# Substitutions in a nanobody against tRNA 2-thiouridine synthesizing protein B

The target is tRNA 2-thiouridine synthesizing protein B from Methanosarcinaceae, possibly just one domain of it. The site spans helices, strands and loops, mixing charged side chains with a few hydrophobic ones. All structures and outcomes here are computed, not measured, and real binding may differ.

Target sequence: MIMSKVHQKKRSYENGGILKDVFLLTKSPDHVRTRLCWRLITQSENVVLYLTGDGVYNLLCPSVQKLPPKKILVCKEDQKARGVQIEGIVITLIDFYDRMIEDIMDEKNKVYVF

Starting nanobody: QVQLAETGGGLVQPGGARTLSCAASESIDSMNAMGWYRQAPGKPRELVAEISRGRSTLYGDSLKGRFTISRDNAANTVNLQMNNLAPEDTALYYCNAEYYRGRKSYDYWGQGTQVTVSS

Numbering is sequential along each chain, not an antibody scheme. The nanobody's CDR2 sits against target Arg99 and Glu102, while CDR3 reaches target Lys70, Lys71 and the region around Lys20. Every substitution is in the nanobody and is made on the running best, initially this starting design.

## Ser56 to Val, Glu98 to Gly

Ser56 in CDR2 hydrogen-bonds to target Arg99 and Glu102, and Glu98 in CDR3 pairs with target Lys71. The variant looks like a far worse binder in the prediction. No reliable pose emerges, plausibly because a hydroxyl and a charge disappear together.

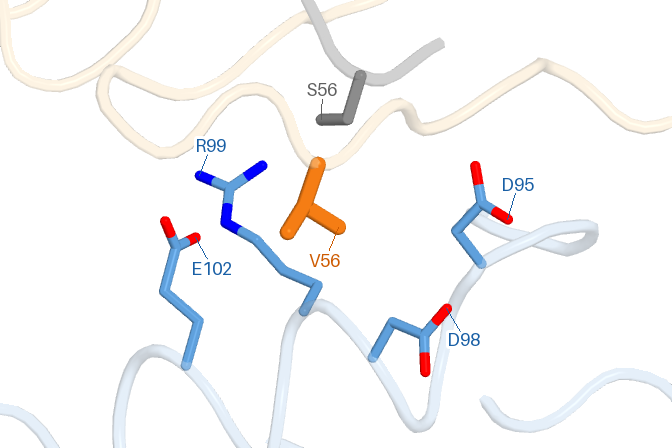
Ser56 to Val near target Asp95, Asp98, Arg99 and Glu102, with the old side chain gray, the new one orange and target residues blue. These views use one predicted model apiece and draw its polar contacts as dashes; the text counts only contacts that most of the models share.

## Arg53 to Asn, Tyr59 to Ile, Arg103 to Trp

In CDR2, Arg53 grazes target Glu102 and Tyr59 grazes Thr92 and Leu93. CDR3's Arg103 brushes target Ile18, Asp21, Glu45 and Asn46. This variant should, by the model, bind less tightly. Trp103 rests on target Leu19 and makes a backbone hydrogen bond to Asn46, but Ser105 loses target Lys71. Removing positive charge near acidic residues may contribute.

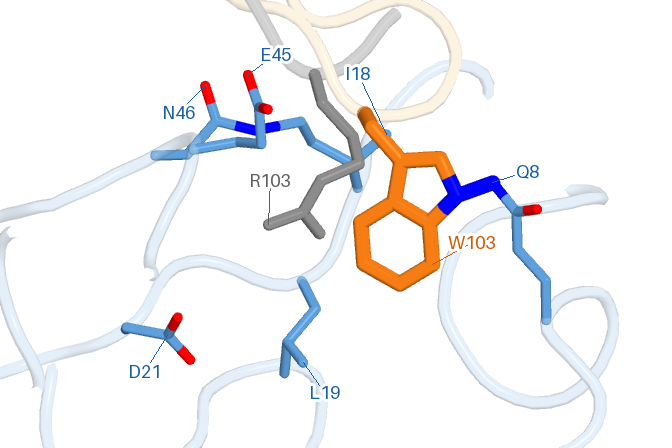
Arg103 to Trp near target Ile18, Leu19, Asp21, Glu45 and Asn46.

## Ser56 to Thr

Ser56 holds target Arg99 and Glu102 through hydrogen bonds. Predicted binding improves, making this the running best. Thr56 keeps those bonds and adds packing against target Asp98 and Glu102, while Arg103 gains a salt bridge to target Glu45. Threonine probably suits because it adds a methyl without surrendering the hydroxyl.

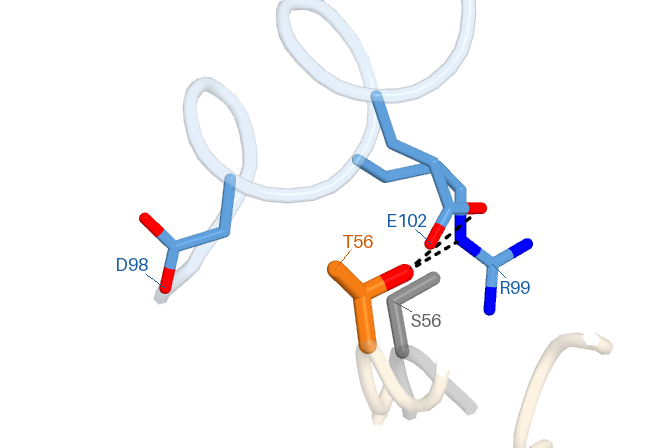
Ser56 to Thr beside target Asp98, Arg99 and Glu102.

## Asn32 to Asp, Ser52 to His

Asn32 in CDR1 skims target Lys20, and Ser52 in CDR2 hydrogen-bonds to target Glu102. The pair produces much weaker predicted binding, with no dependable pose. Histidine may be too bulky for serine's place, though neither substitution is isolated.

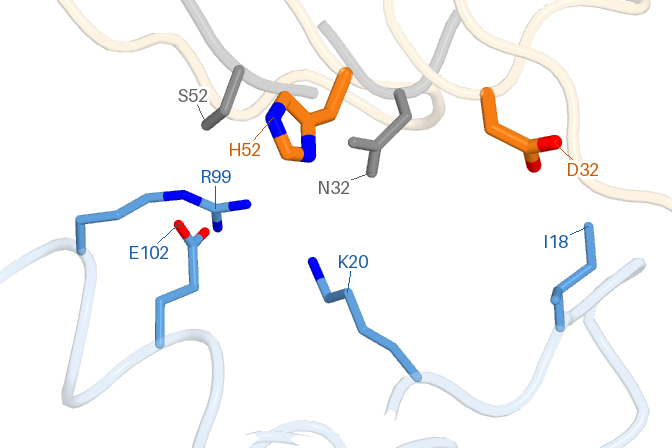
Ser52 to His and Asn32 to Asp near target Ile18, Lys20, Arg99 and Glu102.

## Ala33 to Leu, Leu58 to Ile, Gly102 to Ser

Leu58 in CDR2 lies against target Leu93 and Arg99. Ala33 (CDR1) and Gly102 (CDR3) make no lasting contact. Incorporating all three is expected to reduce affinity. Ile58 keeps the same partners, and the other two make only glancing contacts. Arg103 loses its bridge to target Glu45, but CDR3 gains contacts too, so the cause is unclear.

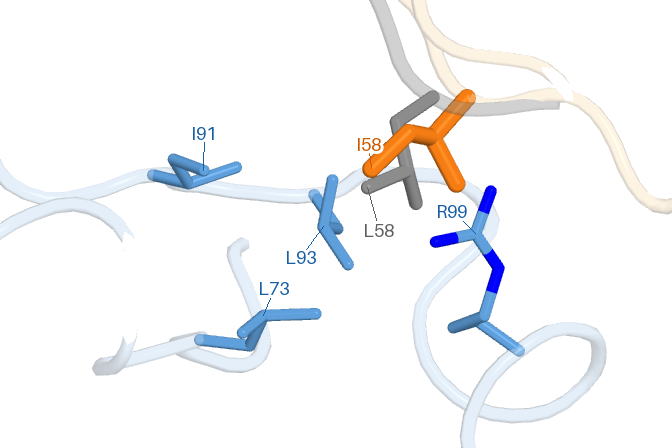
Leu58 to Ile among target Leu73, Ile91, Leu93 and Arg99.

## Ala33 to Ser, Thr56 to Pro

Ala33 has no steady partner, whereas Thr56 engages target Asp98, Arg99 and Glu102. The modelled variant looks like a far worse binder and finds no convincing pose. Proline is the likelier cause, having neither a hydroxyl nor a backbone NH.

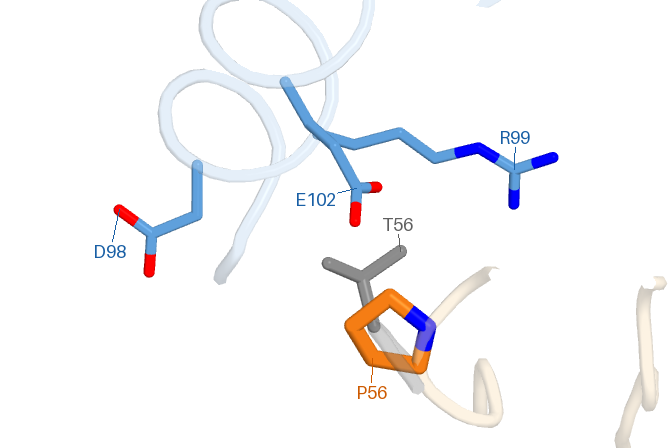
Thr56 to Pro beside target Asp98, Arg99 and Glu102.

## Asn96 to Trp, Arg103 to Gly, Asp107 to Tyr

In CDR3, Asn96 and Asp107 hold target Lys70, while Arg103 bridges to target Asp21 and Glu45 and bonds to Ile18's backbone. The variant is predicted to bind far less tightly. Its placement is uncertain, probably because it strips polar partners from both patches.

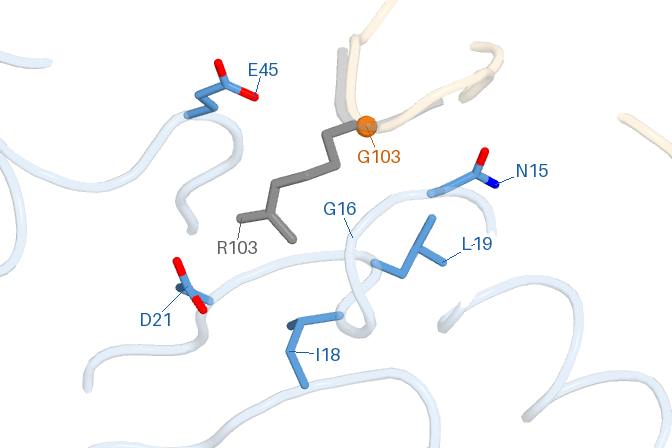
Arg103 to Gly, laid onto the earlier design's pose, near target Ile18, Asp21 and Glu45.

## Asn32 to Asp, Leu58 to Ile, Gly102 to Ser

Asn32 skims target Lys20, Leu58 rests on target Leu93 and Arg99, and Gly102 has no steady partner. Computed binding improves, and all three carry forward. The pose shifts: Ile58 now meets target Ile91 and Arg99, framework Leu47 reaches target Ile89, and Glu98 adds a bridge to target Lys70. The earlier trio had Leu33 instead of the Asp32 substitution, so those CDR1 choices matter, although Asp32 makes no steady contact.

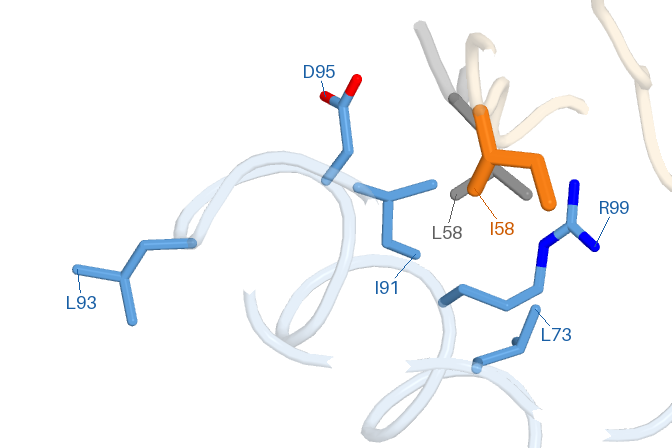
Leu58 to Ile among target Leu73, Ile91, Leu93, Asp95 and Arg99.

## Ile58 to Leu, Tyr99 to Lys

Ile58 sits on target Ile91 and Arg99, while CDR3's Tyr99 has no consistent contact. The result is weaker predicted binding. Leu58 leans toward target Leu73 and Asp95, Lys99 finds no partner, and Leu47 loses target Ile89. Either substitution could be responsible.

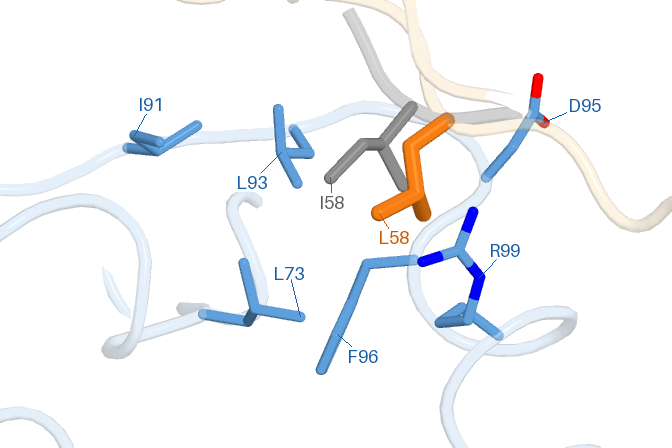
Ile58 to Leu near target Leu73, Ile91, Asp95 and Arg99.

## Ala33 to Leu

Ala33 makes no stable contact with the target. Incorporating leucine is predicted to reduce affinity. Leu33 only grazes target Arg99, while the pose shifts and Ile58 trades target Ile91 for Leu93. In this setting, the added bulk seems to disturb neighboring packing.

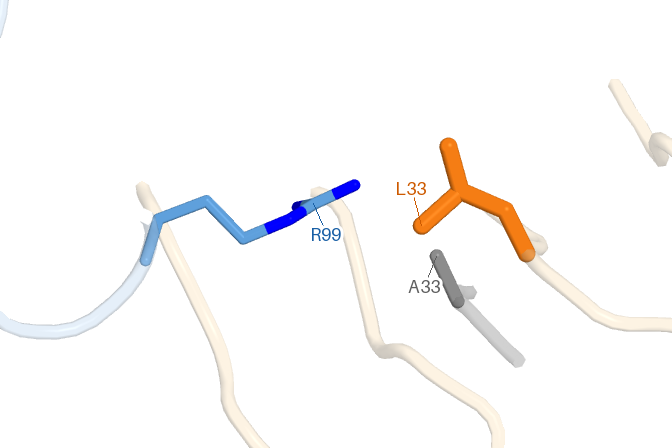
Ala33 to Leu beside target Arg99.

## Ser52 to Ala, Tyr99 to Phe, Tyr106 to Asp

Ser52 bonds to target Glu102, and neither CDR3 tyrosine has a steady partner. Computationally, this looks like a far worse binder, with no trustworthy pose. Alanine cannot make serine's side-chain hydrogen bond, but the tyrosines may matter too.

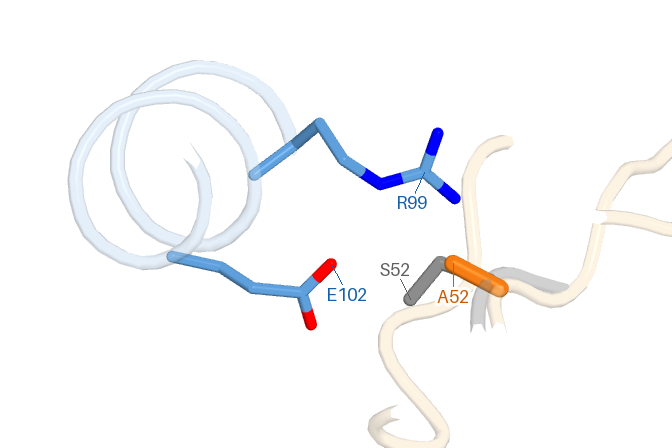
Ser52 to Ala, laid onto the earlier design's pose, near target Arg99 and Glu102.

## Tyr99 to Leu

The nanobody's Tyr99 has no lasting target contact. The modelled variant should bind far less tightly. Leu99 has no partner either, yet Ser105 loses target Lys71 and framework Lys64 loses packing on target Asp95. An indirect effect on CDR3's shape is possible.

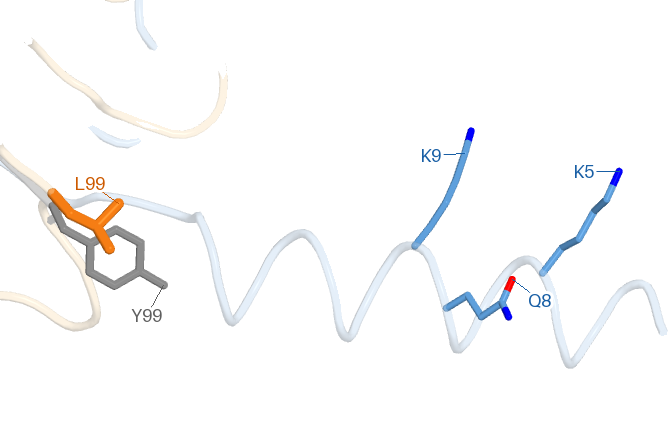
Tyr99 to Leu with target Lys5, Gln8 and Lys9.

## Ile58 to Tyr

Ile58 nestles against target Ile91 and Arg99. Predicted binding suffers badly. Tyr58 gains a hydrogen bond to target Glu102, but the pose shifts, Ser52 loses its own bond to that glutamate, and Thr56 leaves target Asp98. The ring is probably too large to preserve the CDR2 arrangement.

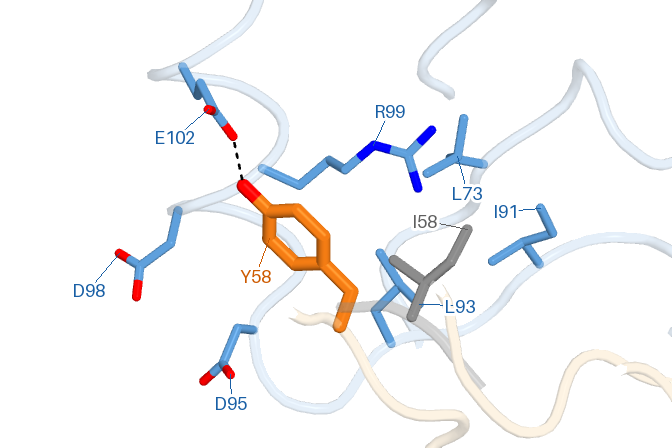
Ile58 to Tyr near target Ile91, Leu93, Asp98, Arg99 and Glu102.

## Tyr99 to Phe

This removes only the hydroxyl from a residue with no steady target partner. It produces much weaker computed binding. Phe99 also lacks a partner, the pose shifts, and Arg103 stops packing against target Asp21. Direct contacts don't explain the size of the loss, but an aromatic ring alone appears insufficient.

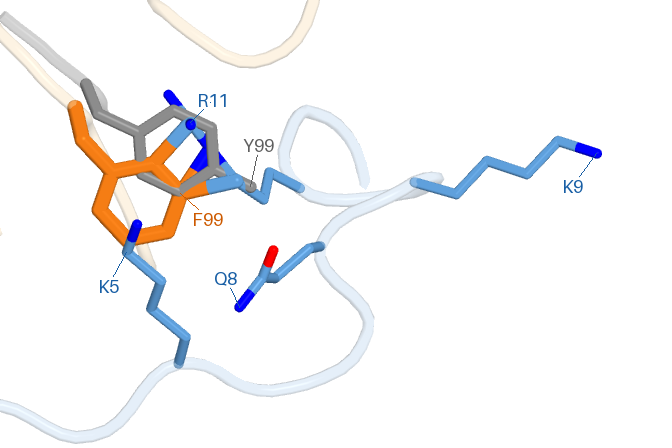
Tyr99 to Phe with target Lys5, Gln8, Lys9 and Arg11.

## Ser52 to Gln, Gly54 to Pro, Tyr106 to Phe

Ser52 bonds to target Glu102, nearby Gly54 brushes it, and Tyr106 has no regular partner. Incorporating these is expected to reduce affinity sharply. No reliable pose forms, perhaps because a longer side chain and a rigid proline distort CDR2.

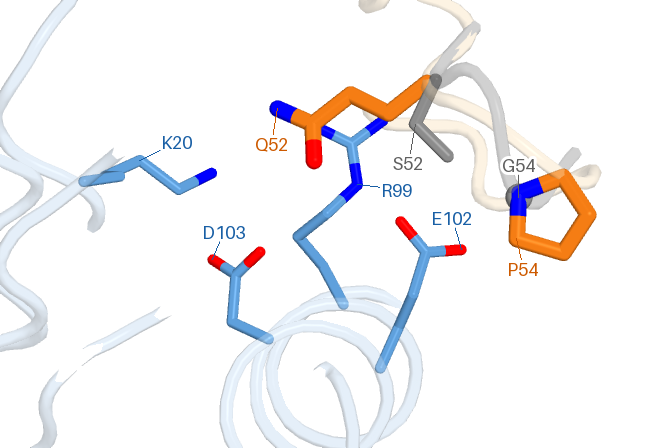
Ser52 to Gln and Gly54 to Pro, laid onto the earlier design's pose, near target Arg99 and Glu102.

## Ala33 to Leu, Glu50 to Asp

Ala33 has no steady contact, and CDR2's Glu50 forms a salt bridge with target Arg99. In the prediction this looks like a better binder, and it becomes the running best. Asp50 keeps the bridge and Leu33 grazes the same arginine. Since Leu33 alone fares worse, the shorter acid may make room for it, though Asp50 is never tested by itself.

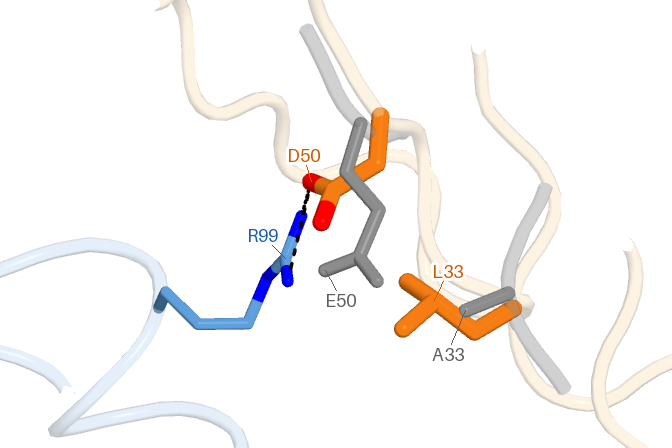
Glu50 to Asp and Ala33 to Leu beside target Arg99.

## Leu33 to Asn, Thr57 to Asn, Tyr59 to Thr

Leu33 and CDR2's Thr57 lightly touch target Arg99, while Tyr59 has no firm contact here. The variant is expected to bind far less tightly. The new residues make only faint contacts, and the pose shifts. Arg55 gains a bridge to target Glu102, but Ser52 loses that partner and Thr56 loosens its hold, which probably costs more.

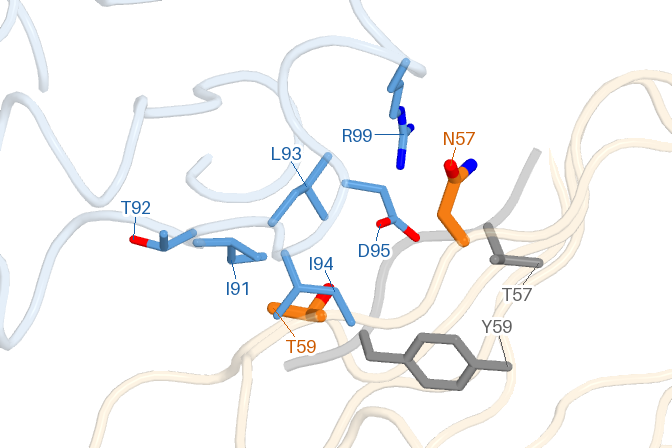
Tyr59 to Thr and Thr57 to Asn near target Thr92, Leu93, Ile94, Asp95 and Arg99.

## What the predictions favor against this target

The overall best carries Asp32, Leu33, Asp50, Thr56, Ile58 and Ser102, and is predicted to bind far better than the start.

Final nanobody: QVQLAETGGGLVQPGGARTLSCAASESIDSMDLMGWYRQAPGKPRELVADISRGRTTIYGDSLKGRFTISRDNAANTVNLQMNNLAPEDTALYYCNAEYYRSRKSYDYWGQGTQVTVSS

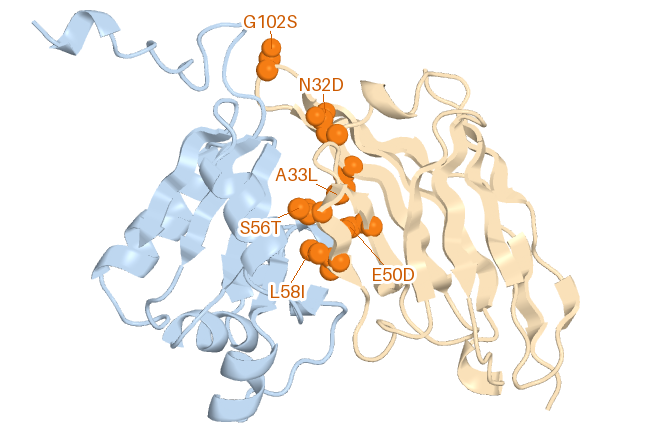
The final complex, with the target pale blue, the nanobody pale orange and side chains that differ from the start as orange spheres.

The predictions favor a compact, polar CDR2 against target Arg99 and Glu102: an acid at nanobody position 50, serine at 52 and threonine at 56. Position 58 suits a modest aliphatic side chain against target Ile91, and leucine at 33 is favored only alongside Asp50.

In CDR3, Asn96, Glu98 and Asp107 complement target Lys70 and Lys71, Arg103 pairs with target Asp21, and Tyr100 packs against target Lys20 and Asn46. Framework Asp61 and Lys64 add salt bridges to target Lys76 and Asp95. These roles rest mainly on modelled contacts, not single substitutions.

The predictions argue against an aromatic ring at 58 and against replacing Tyr99, despite its lack of steady contact. Prolines in CDR2, losing the hydroxyl at 52 or 56, and stripping CDR3's charges also look unfavorable, though that evidence comes from combined substitutions.